The target was a high-potential iron-sulfur protein from Leptospira. Its site for this antibody Fv combined short helices with neighboring loops, including a stretch near the C-terminus.

Target sequence: MGFITKLVAEKKTSAPLPDGLHPVSESDPTAKALGFHQDAKQTDFNLYPERKEPGSKNQFCIHCAQFTKIDENWGKCNIISSGLVSTKGWCSAWSQRT

Starting Fv: VH: QVQLQESGPGLVKPSETLSLTCTVSGYSISIGRHWNWIRQPFGKGLEWMGYILLDILQNFNPSLKNRVTISRDTSKNQFSLKLSSVTAADTAVYYCARSYSSGVMAYWGQGTTVTVSS VL: DIQMTQSPSSLSASVGDRVTITCRASQDIRDALNWYQQKPGKAPKLLIYYAEYLRSGVPSRFSGSGSGTDYTFTISSLQPEDIATYFCQQGLNYPTTFGGGTKLEIK

Modelled complex:
Amino acid sequence: MGFITKLVAEKKTSAPLPDGLHPVSESDPTAKALGFHQDAKQTDFNLYPERKEPGSKNQFCIHCAQFTKIDENWGKCNIISSGLVSTKGWCSAWSQRT
Amino acid sequence: QVQLQESGPGLVKPSETLSLTCTVSGYSISIGRHWNWIRQPFGKGLEWMGYILLDILQNFNPSLKNRVTISRDTSKNQFSLKLSSVTAADTAVYYCARSYSSGVMAYWGQGTTVTVSS
Amino acid sequence: DIQMTQSPSSLSASVGDRVTITCRASQDIRDALNWYQQKPGKAPKLLIYYAEYLRSGVPSRFSGSGSGTDYTFTISSLQPEDIATYFCQQGLNYPTTFGGGTKLEIK
Repeated sequence: MGFITKLVAEKKTSAPLPDGLHPVSESDPTAKALGFHQDAKQTDFNLYPERKEPGSKNQFCIHCAQFTKIDENWGKCNIISSGLVSTKGWCSAWSQRT
Repeated sequence: QVQLQESGPGLVKPSETLSLTCTVSGYSISIGRHWNWIRQPFGKGLEWMGYILLDILQNFNPSLKNRVTISRDTSKNQFSLKLSSVTAADTAVYYCARSYSSGVMAYWGQGTTVTVSS
Repeated sequence: DIQMTQSPSSLSASVGDRVTITCRASQDIRDALNWYQQKPGKAPKLLIYYAEYLRSGVPSRFSGSGSGTDYTFTISSLQPEDIATYFCQQGLNYPTTFGGGTKLEIK
């Protein structure tokens, strides 16, 4: 087994993470129940067809009332708290930051 | 096709607890959606009472002063309303509804009338 | 709470007329405004969401517009089946709140 092949297969890069912090796994039970994806474009549109409509164009974690920003790519969510959420993510509990 | 249907007693005595159930068909309530109760006194406007989202988030109209409980029974694909300490002012048509994440009430039950009277 | 002021409270018009209903919010609701039709004895039915987007299956004679605090619902050519009460609703903040309704009748 080539270690180079294993590194390429196992290392699927995402936006740089703050040191010592981990992204929410999309297999997390709360994340799954809320249809959460780190990239809102990966939303299951059979379950959440409204995500494709123009009225949802600003619905991302960075604009959510539950979101606290850490950097340009990551933040914490009061609801899905097992790790970091991407600023470009979405879930069905999204609510407008006031 | 998603369908919602309210059920429960049509007559409730003052000071007692109003209890209603919404049966959902064509859609699992285990999917993370906002499950709402809305009421309408006869000939009057609509009042949002609250929602439940999974067992994670609940939100209630402050005008109802902690009298509202909303719960789910996933084994029966149902969610329920309890309104405590009712008076004649609680006489209304009660609707269950599923909303989009932004409060857009896209699916409604047929409504059930509850009269509060001695 | 965001107050929704809807006017007029009642309206009579003839088939073919252009009908306009207005809704004013007590603060900016950033287009988070929905319109519902309620026929007598029936549940409300969503027609328009986010101020201007027609729900699939809603006839094109219905439209919505507005921004900020002031929103308008229009029926371009009134039909007999449009007899109903119409409600606006703001979806920006909880508690979500409805306008008082406009009862529309045909002359």

Nothing was tested at the bench, and all structures and effects on binding were model predictions. Numbering is sequential along each chain, and antibody residues are marked VH or VL.

In the starting design, which was the first lead, CDR-H1 lay against target A33, L47, Y48 and E50, while CDR-H2 covered hydrophobic target L34, I79 and A93. CDR-H3 reached target Q59, and VL met target E53, P54, G55 and Q96.

## Candidate 1

VH Y100E and VH S101T changed adjacent CDR-H3 residues. The tyrosine had rested against target E50, and the serine had hydrogen-bonded to target Q59. Predicted affinity increased, making this the current lead.

VH T101 kept the hydrogen bond and added contacts with target S92 and W94, plausibly through its extra methyl group. VH E100 sat beside target E50, a normally unfavorable pairing of like charges. The threonine offered the easier explanation, but neither mutation was tried alone.

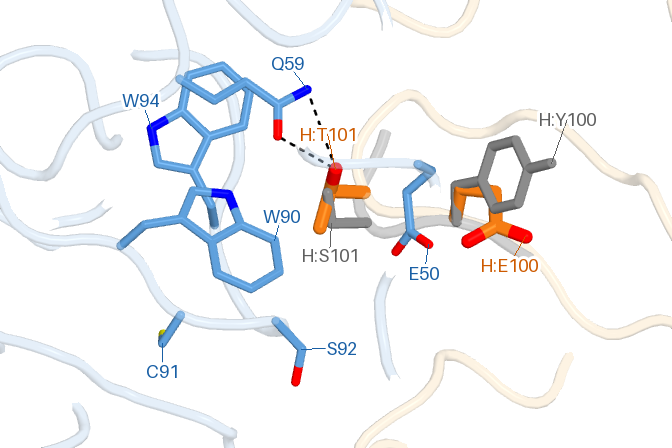
VH S101T and Y100E near target E50, Q59, S92 and W94, with old side chains gray, new ones orange and target residues blue. Here and below, any dashes link polar atoms that lie close in one sampled model; the text counts only contacts that most of the models share.

## Candidate 2

VH G32A was paired with VH R33H in CDR-H1. The glycine backbone had hydrogen-bonded to target A33 and S92. The arginine had bonded to the backbone of target L47, lain against target Y48 and formed a salt bridge with target E50.

The candidate was predicted to bind far more weakly and was dropped. It could not be placed reliably on the target. Histidine, shorter and mostly uncharged, probably could not reproduce the arginine's interactions.

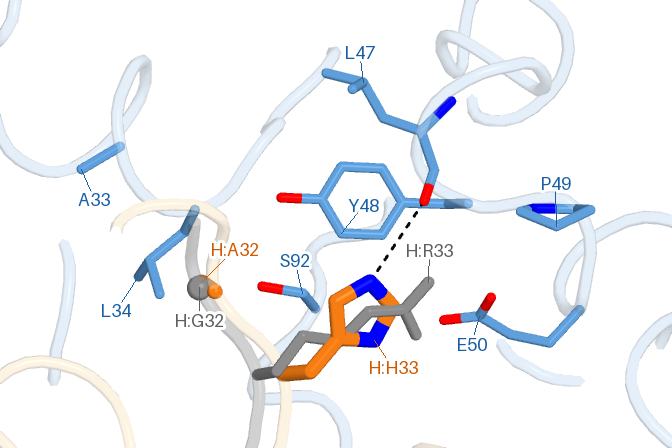
VH G32A and R33H with target A33, L47, Y48, E50 and S92.

## Candidate 3

VH G32L, VH L53E and VL N93Q came together. Besides the hydrogen-bonded glycine, they replaced a CDR-H2 leucine lying on target L34 and A93 and a CDR-L3 asparagine that grazed target T98.

The combination was computed to be highly unfavorable, so the lead stood. No dependable model of the complex emerged. Crowding at VH 32 and a charge against a hydrophobic patch were both plausible causes.

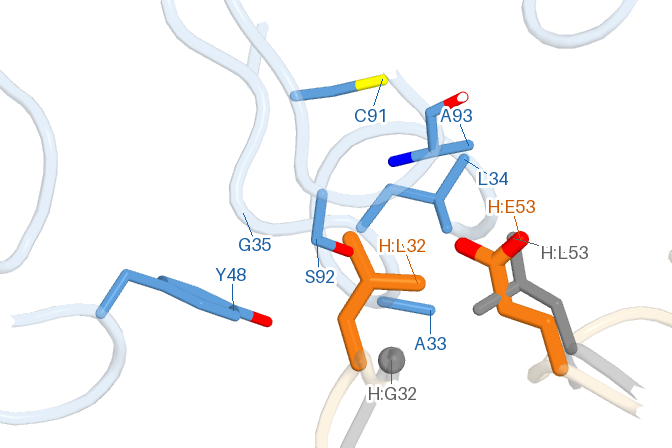
VH G32L and L53E, laid onto the lead's pose, near target A33, L34, S92 and A93.

## Candidate 4

VH S99G changed a CDR-H3 residue with no consistent target contact. VL R30I replaced a CDR-L1 arginine that had touched target Q96 and hydrogen-bonded to the backbone of target R97. The pair was predicted to strengthen binding, and both were carried forward.

VL I30 still touched target Q96 but lacked the hydrogen bond. Elsewhere, VH Y27 gained a bond to the backbone of target L47 and VL L92 met target T98, while VH T101 left target S92. These scattered changes suggested a small resettling of the interface, which either mutation could have caused.

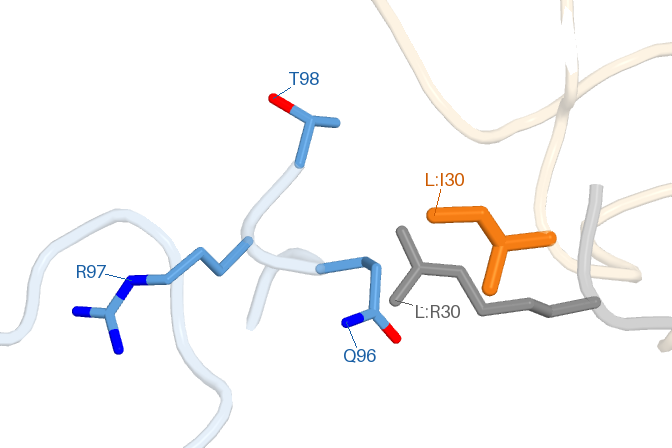
VL R30I beside target Q96, R97 and T98.

## Candidate 5

The single mutation VH S102G removed a CDR-H3 side chain that had only brushed target Q59 and W94. This candidate was predicted to bind more tightly and became the current lead.

The glycine made no stable contact, so contacts did not explain the gain. It may have relieved crowding or allowed a more comfortable loop conformation.

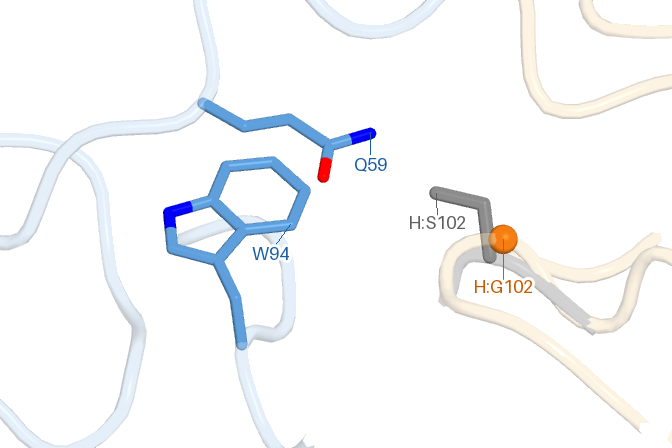
VH S102G beside target Q59 and W94.

## Candidate 6

VH L54V shortened a CDR-H2 leucine that had covered target A33 and L34. VH T101I replaced the threonine that had bonded to target Q59 and touched target W94. Predicted affinity was essentially unchanged, and the lead was retained.

VH V54 reached only target L34. VH I101 lost the hydrogen bond but nestled against target Q59, W90, S92 and W94, while VL I30 left target Q96. The added packing may have offset the losses.

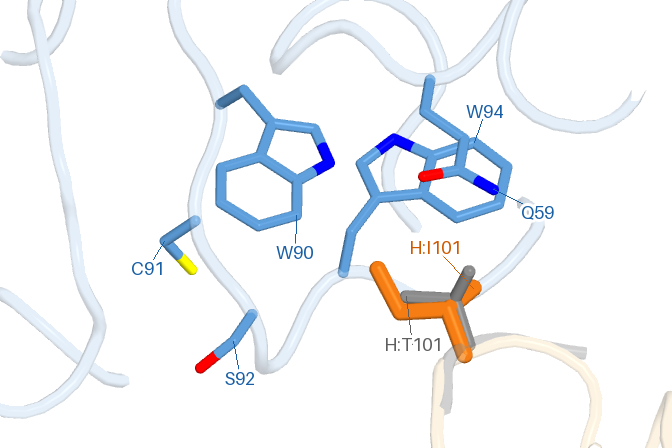
VH T101I among target Q59, W90, S92 and W94.

## Candidate 7

VH T101S restored serine at the position facing target Q59 and W94, and VL A32N enlarged a CDR-L1 residue that had made no lasting contact. Together they were predicted to diminish binding sharply, and neither was kept.

VH S101 still bonded to target Q59 but touched target W90 instead of W94. VL N32 reached target Q96, and other gains included a backbone bond between VH G102 and target W94. However, hydrogen bonds from VH G32 to target Y48 and from VL Y50 to target Q59 disappeared. The new contacts may have reflected a shifted, poorer fit.

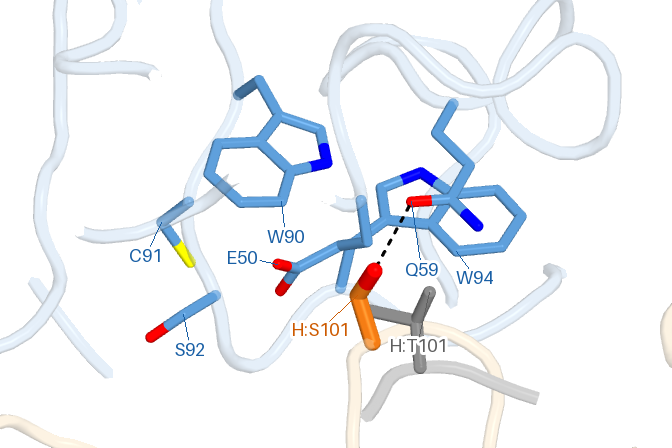
VH T101S near target Q59, W90 and W94.

## Candidate 8

This candidate combined VH S30E, VH L54F and VL I30L. The serine had skimmed target A33, the leucine had covered target A33 and L34, and the isoleucine had met target Q96 and T98. Predicted affinity decreased, leaving the lead in place.

VH E30 remained peripheral, VH F54 lost target L34, and VL L30 lost target T98, although VH T101 regained target S92. Both hydrophobic replacements reached less of the target, suggesting that shape mattered as well as hydrophobicity.

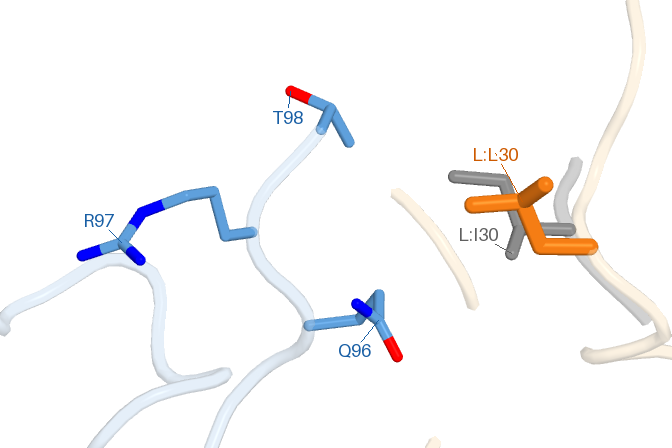
VL I30L with target Q96, R97 and T98.

## Candidate 9

The mutations were VH L54S, VH E100I and VL Y49F. The old residues had, respectively, covered target A33 and L34, sat against target E50, and hydrogen-bonded from the framework to target E53. The set was predicted to weaken binding greatly and was discarded.

VH S54 fell out of contact, and VL F49, lacking a hydroxyl, only grazed target E53. VH I100 still touched target E50, while VH T101 switched its hydrogen bond from target Q59 to the backbone of target W94. Any relief of charge repulsion was apparently outweighed by the lost interactions.

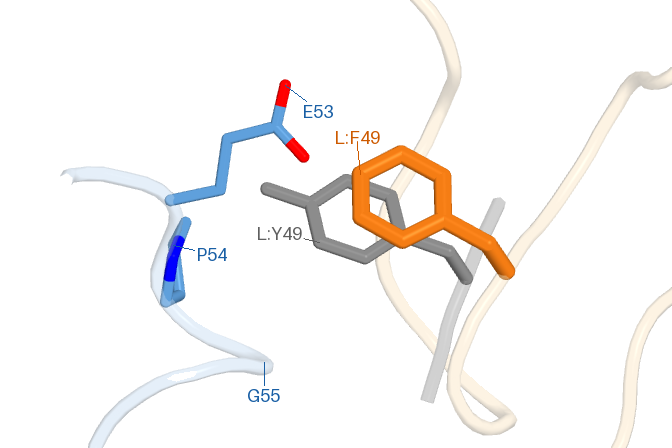
VL Y49F near target E53, P54 and G55.

## Candidate 10

VH L54I altered the leucine over target A33 and L34, and VL Y53R replaced a CDR-L2 tyrosine lying across target P54 and G55. The pair was computed to be roughly neutral and was not adopted.

VH I54 preserved both contacts, as might be expected of a leucine isomer. VL R53 kept only target P54, for which its aliphatic stem may have served.

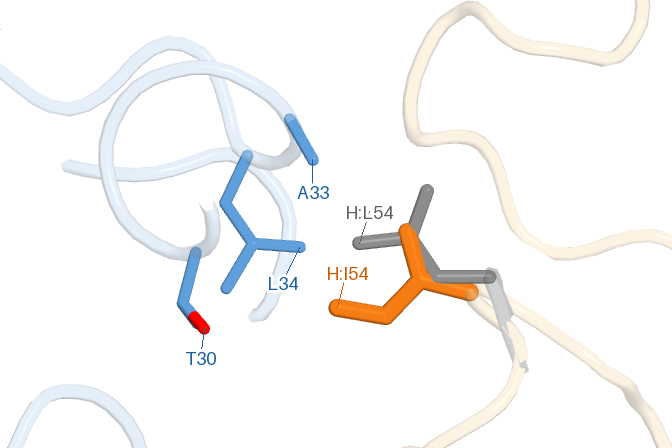
VH L54I beside target T30, A33 and L34.

## Candidate 11

VH G32Q replaced the glycine whose backbone had bonded to target A33, Y48 and S92. VH R33K replaced the arginine engaging target L47, Y48 and E50. Predicted affinity decreased steeply, and the lead stayed.

The binding orientation was too uncertain to read contacts from. Lysine keeps the charge but lacks arginine's flat, multiply hydrogen-bonding head, and glutamine may have been too bulky for so close an approach. Either could have been responsible.

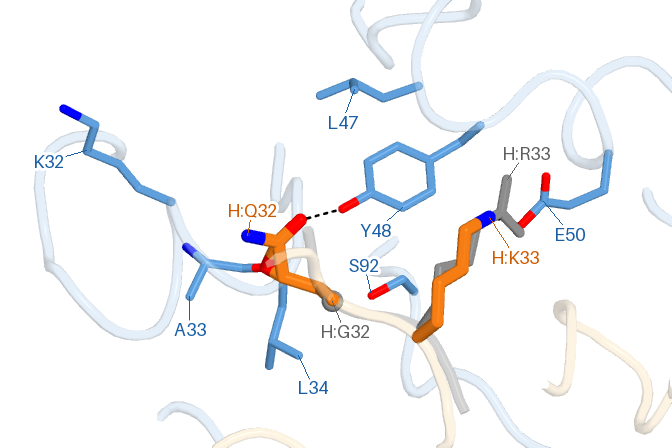
VH G32Q and R33K with target A33, L47, Y48, E50 and S92.

## Candidate 12

VH L53Y enlarged the leucine on target L34 and A93, while VL Y49M removed the tyrosine bonded to target E53. The candidate was predicted to bind more weakly and was set aside.

VH Y53 added hydrogen bonds to target S92 and the backbone of target A93, but VL M49 lost touch with the target. Bonds from VH Y27 to target L47 and from VH G32 to target A33 also vanished. The local gains probably did not repay disturbing CDR-H1 and abandoning target E53.

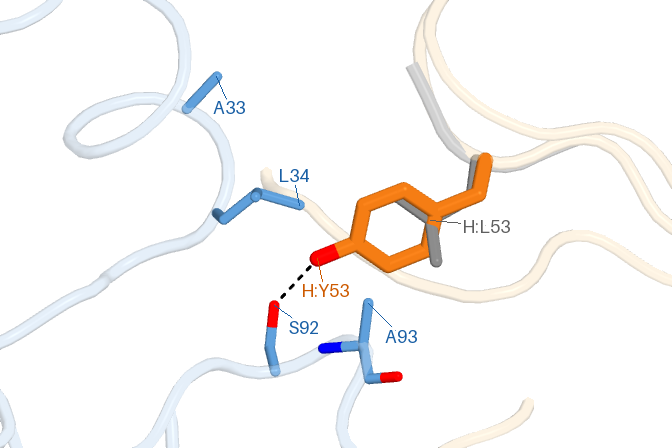
VH L53Y among target A33, L34, S92 and A93.

## Candidate 13

VH S30E, VH L54D and VL Y53M replaced the serine at the edge of target A33, the leucine on target A33 and L34, and the tyrosine on target P54 and G55. They were computed to be strongly unfavorable and went no further.

The model settled on no trustworthy arrangement. Aspartate against a hydrophobic patch was a likely contributor, consistent with the candidate carrying polar serine at VH 54, though neither mutation was isolated.

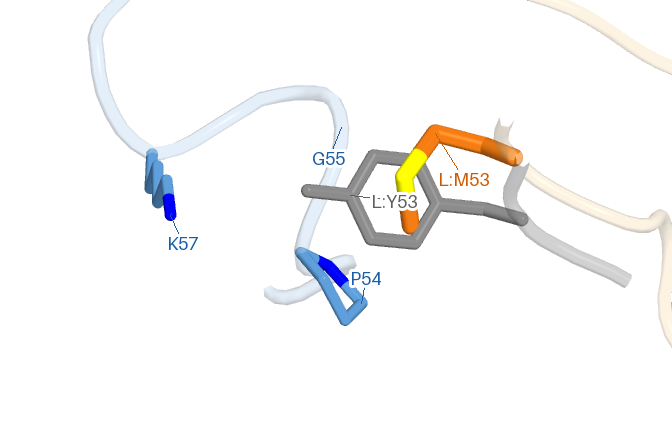
VL Y53M near target P54, G55 and K57.

## Candidate 14

VH G32A was combined with VL Y49R and VL Y53F. The glycine had bonded to target A33, Y48 and S92, VL Y49 had bonded to target E53, and VL Y53 had covered target P54 and G55. The trio was predicted to boost binding and gave a new current lead.

VL R49 formed a salt bridge with target E53, a plausible source of the gain, and VL F53 preserved the ring's contacts. VH A32 touched target L34 and kept only the backbone bond to target Y48. Nearby, VH I56 took over target L34 from VH L53, while VH Y27 lost its bond to target L47 and VH I31 left target Y48. Alanine's acceptance here pointed to VH R33H as the main liability in candidate 2, although the backgrounds differed.

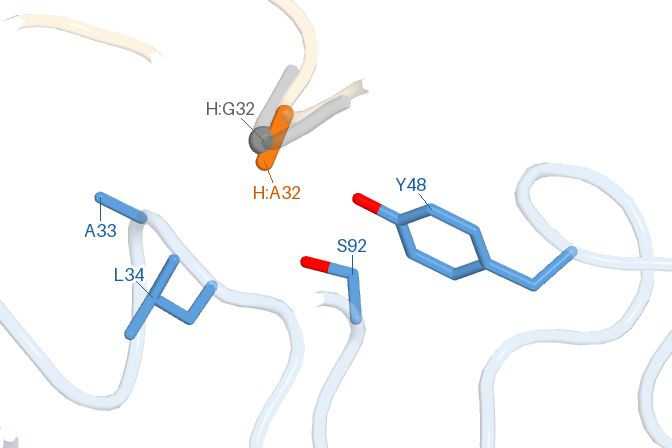
VH G32A with target A33, L34, Y48 and S92.

## Candidate 15

VH Y27S trimmed a CDR-H1 tyrosine that by then only brushed target L47, and VL F53Y restored a hydroxyl to the ring over target P54 and G55. Predicted affinity held about steady, so the lead was unchanged.

VH S27 made no regular contact, and VL Y53 touched the same residues as phenylalanine had. Neither the VH ring nor the VL hydroxyl seemed to matter much in this background.

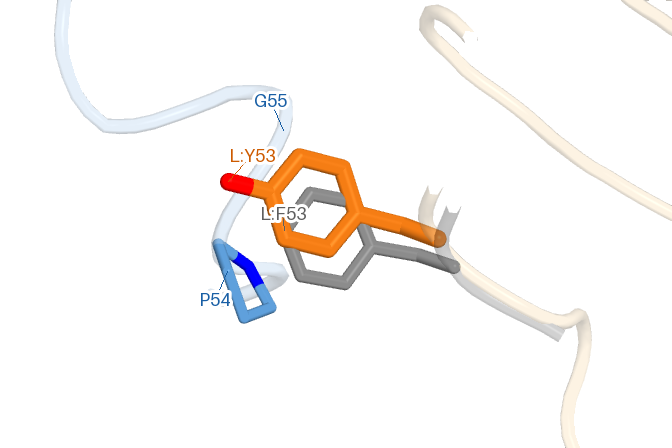
VL F53Y beside target P54 and G55.

## The resulting Fv

Candidate 14 was the best overall and was predicted to bind far more tightly than the starting Fv. It carried VH G32A, S99G, Y100E, S101T and S102G, with VL R30I, Y49R and Y53F.

Final Fv: VH: QVQLQESGPGLVKPSETLSLTCTVSGYSISIARHWNWIRQPFGKGLEWMGYILLDILQNFNPSLKNRVTISRDTSKNQFSLKLSSVTAADTAVYYCARGETGGVMAYWGQGTTVTVSS VL: DIQMTQSPSSLSASVGDRVTITCRASQDIIDALNWYQQKPGKAPKLLIRYAEFLRSGVPSRFSGSGSGTDYTFTISSLQPEDIATYFCQQGLNYPTTFGGGTKLEIK

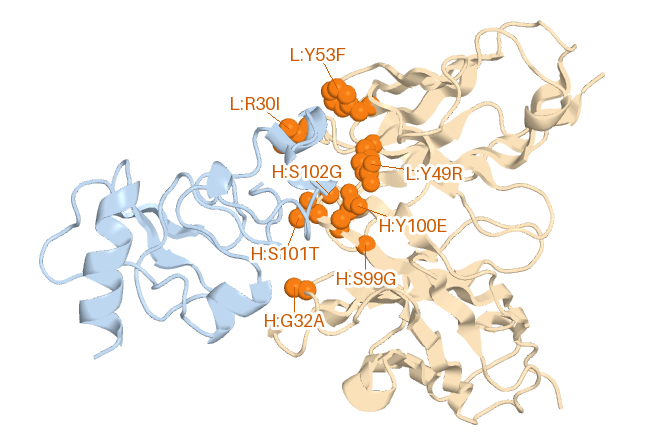
The whole final complex, with the target pale blue, the Fv pale orange and side chains that differ from the start as orange spheres.

The predictions favored arginines facing the target's acids, VH R33 at target E50 and VL R49 at target E53. They favored aliphatic side chains at VH 53, 54, 56 and 57 over target A33, L34, I79 and A93, and isoleucine at VL 30 against target Q96. An aromatic ring at VL 53 suited target P54 and G55, though arginine appeared tolerable. In CDR-H3, the preferred designs had threonine at VH 101, bonding to target Q59 and touching target W94, beside glycine at VH 102, the only mutation tested alone.

The predictions argued against replacing VH R33, going larger than alanine at VH 32, putting polar or acidic residues at VH 53 or 54, and leaving target E53 without a polar partner. Each of these cautions came from combined mutations and so remained an inference.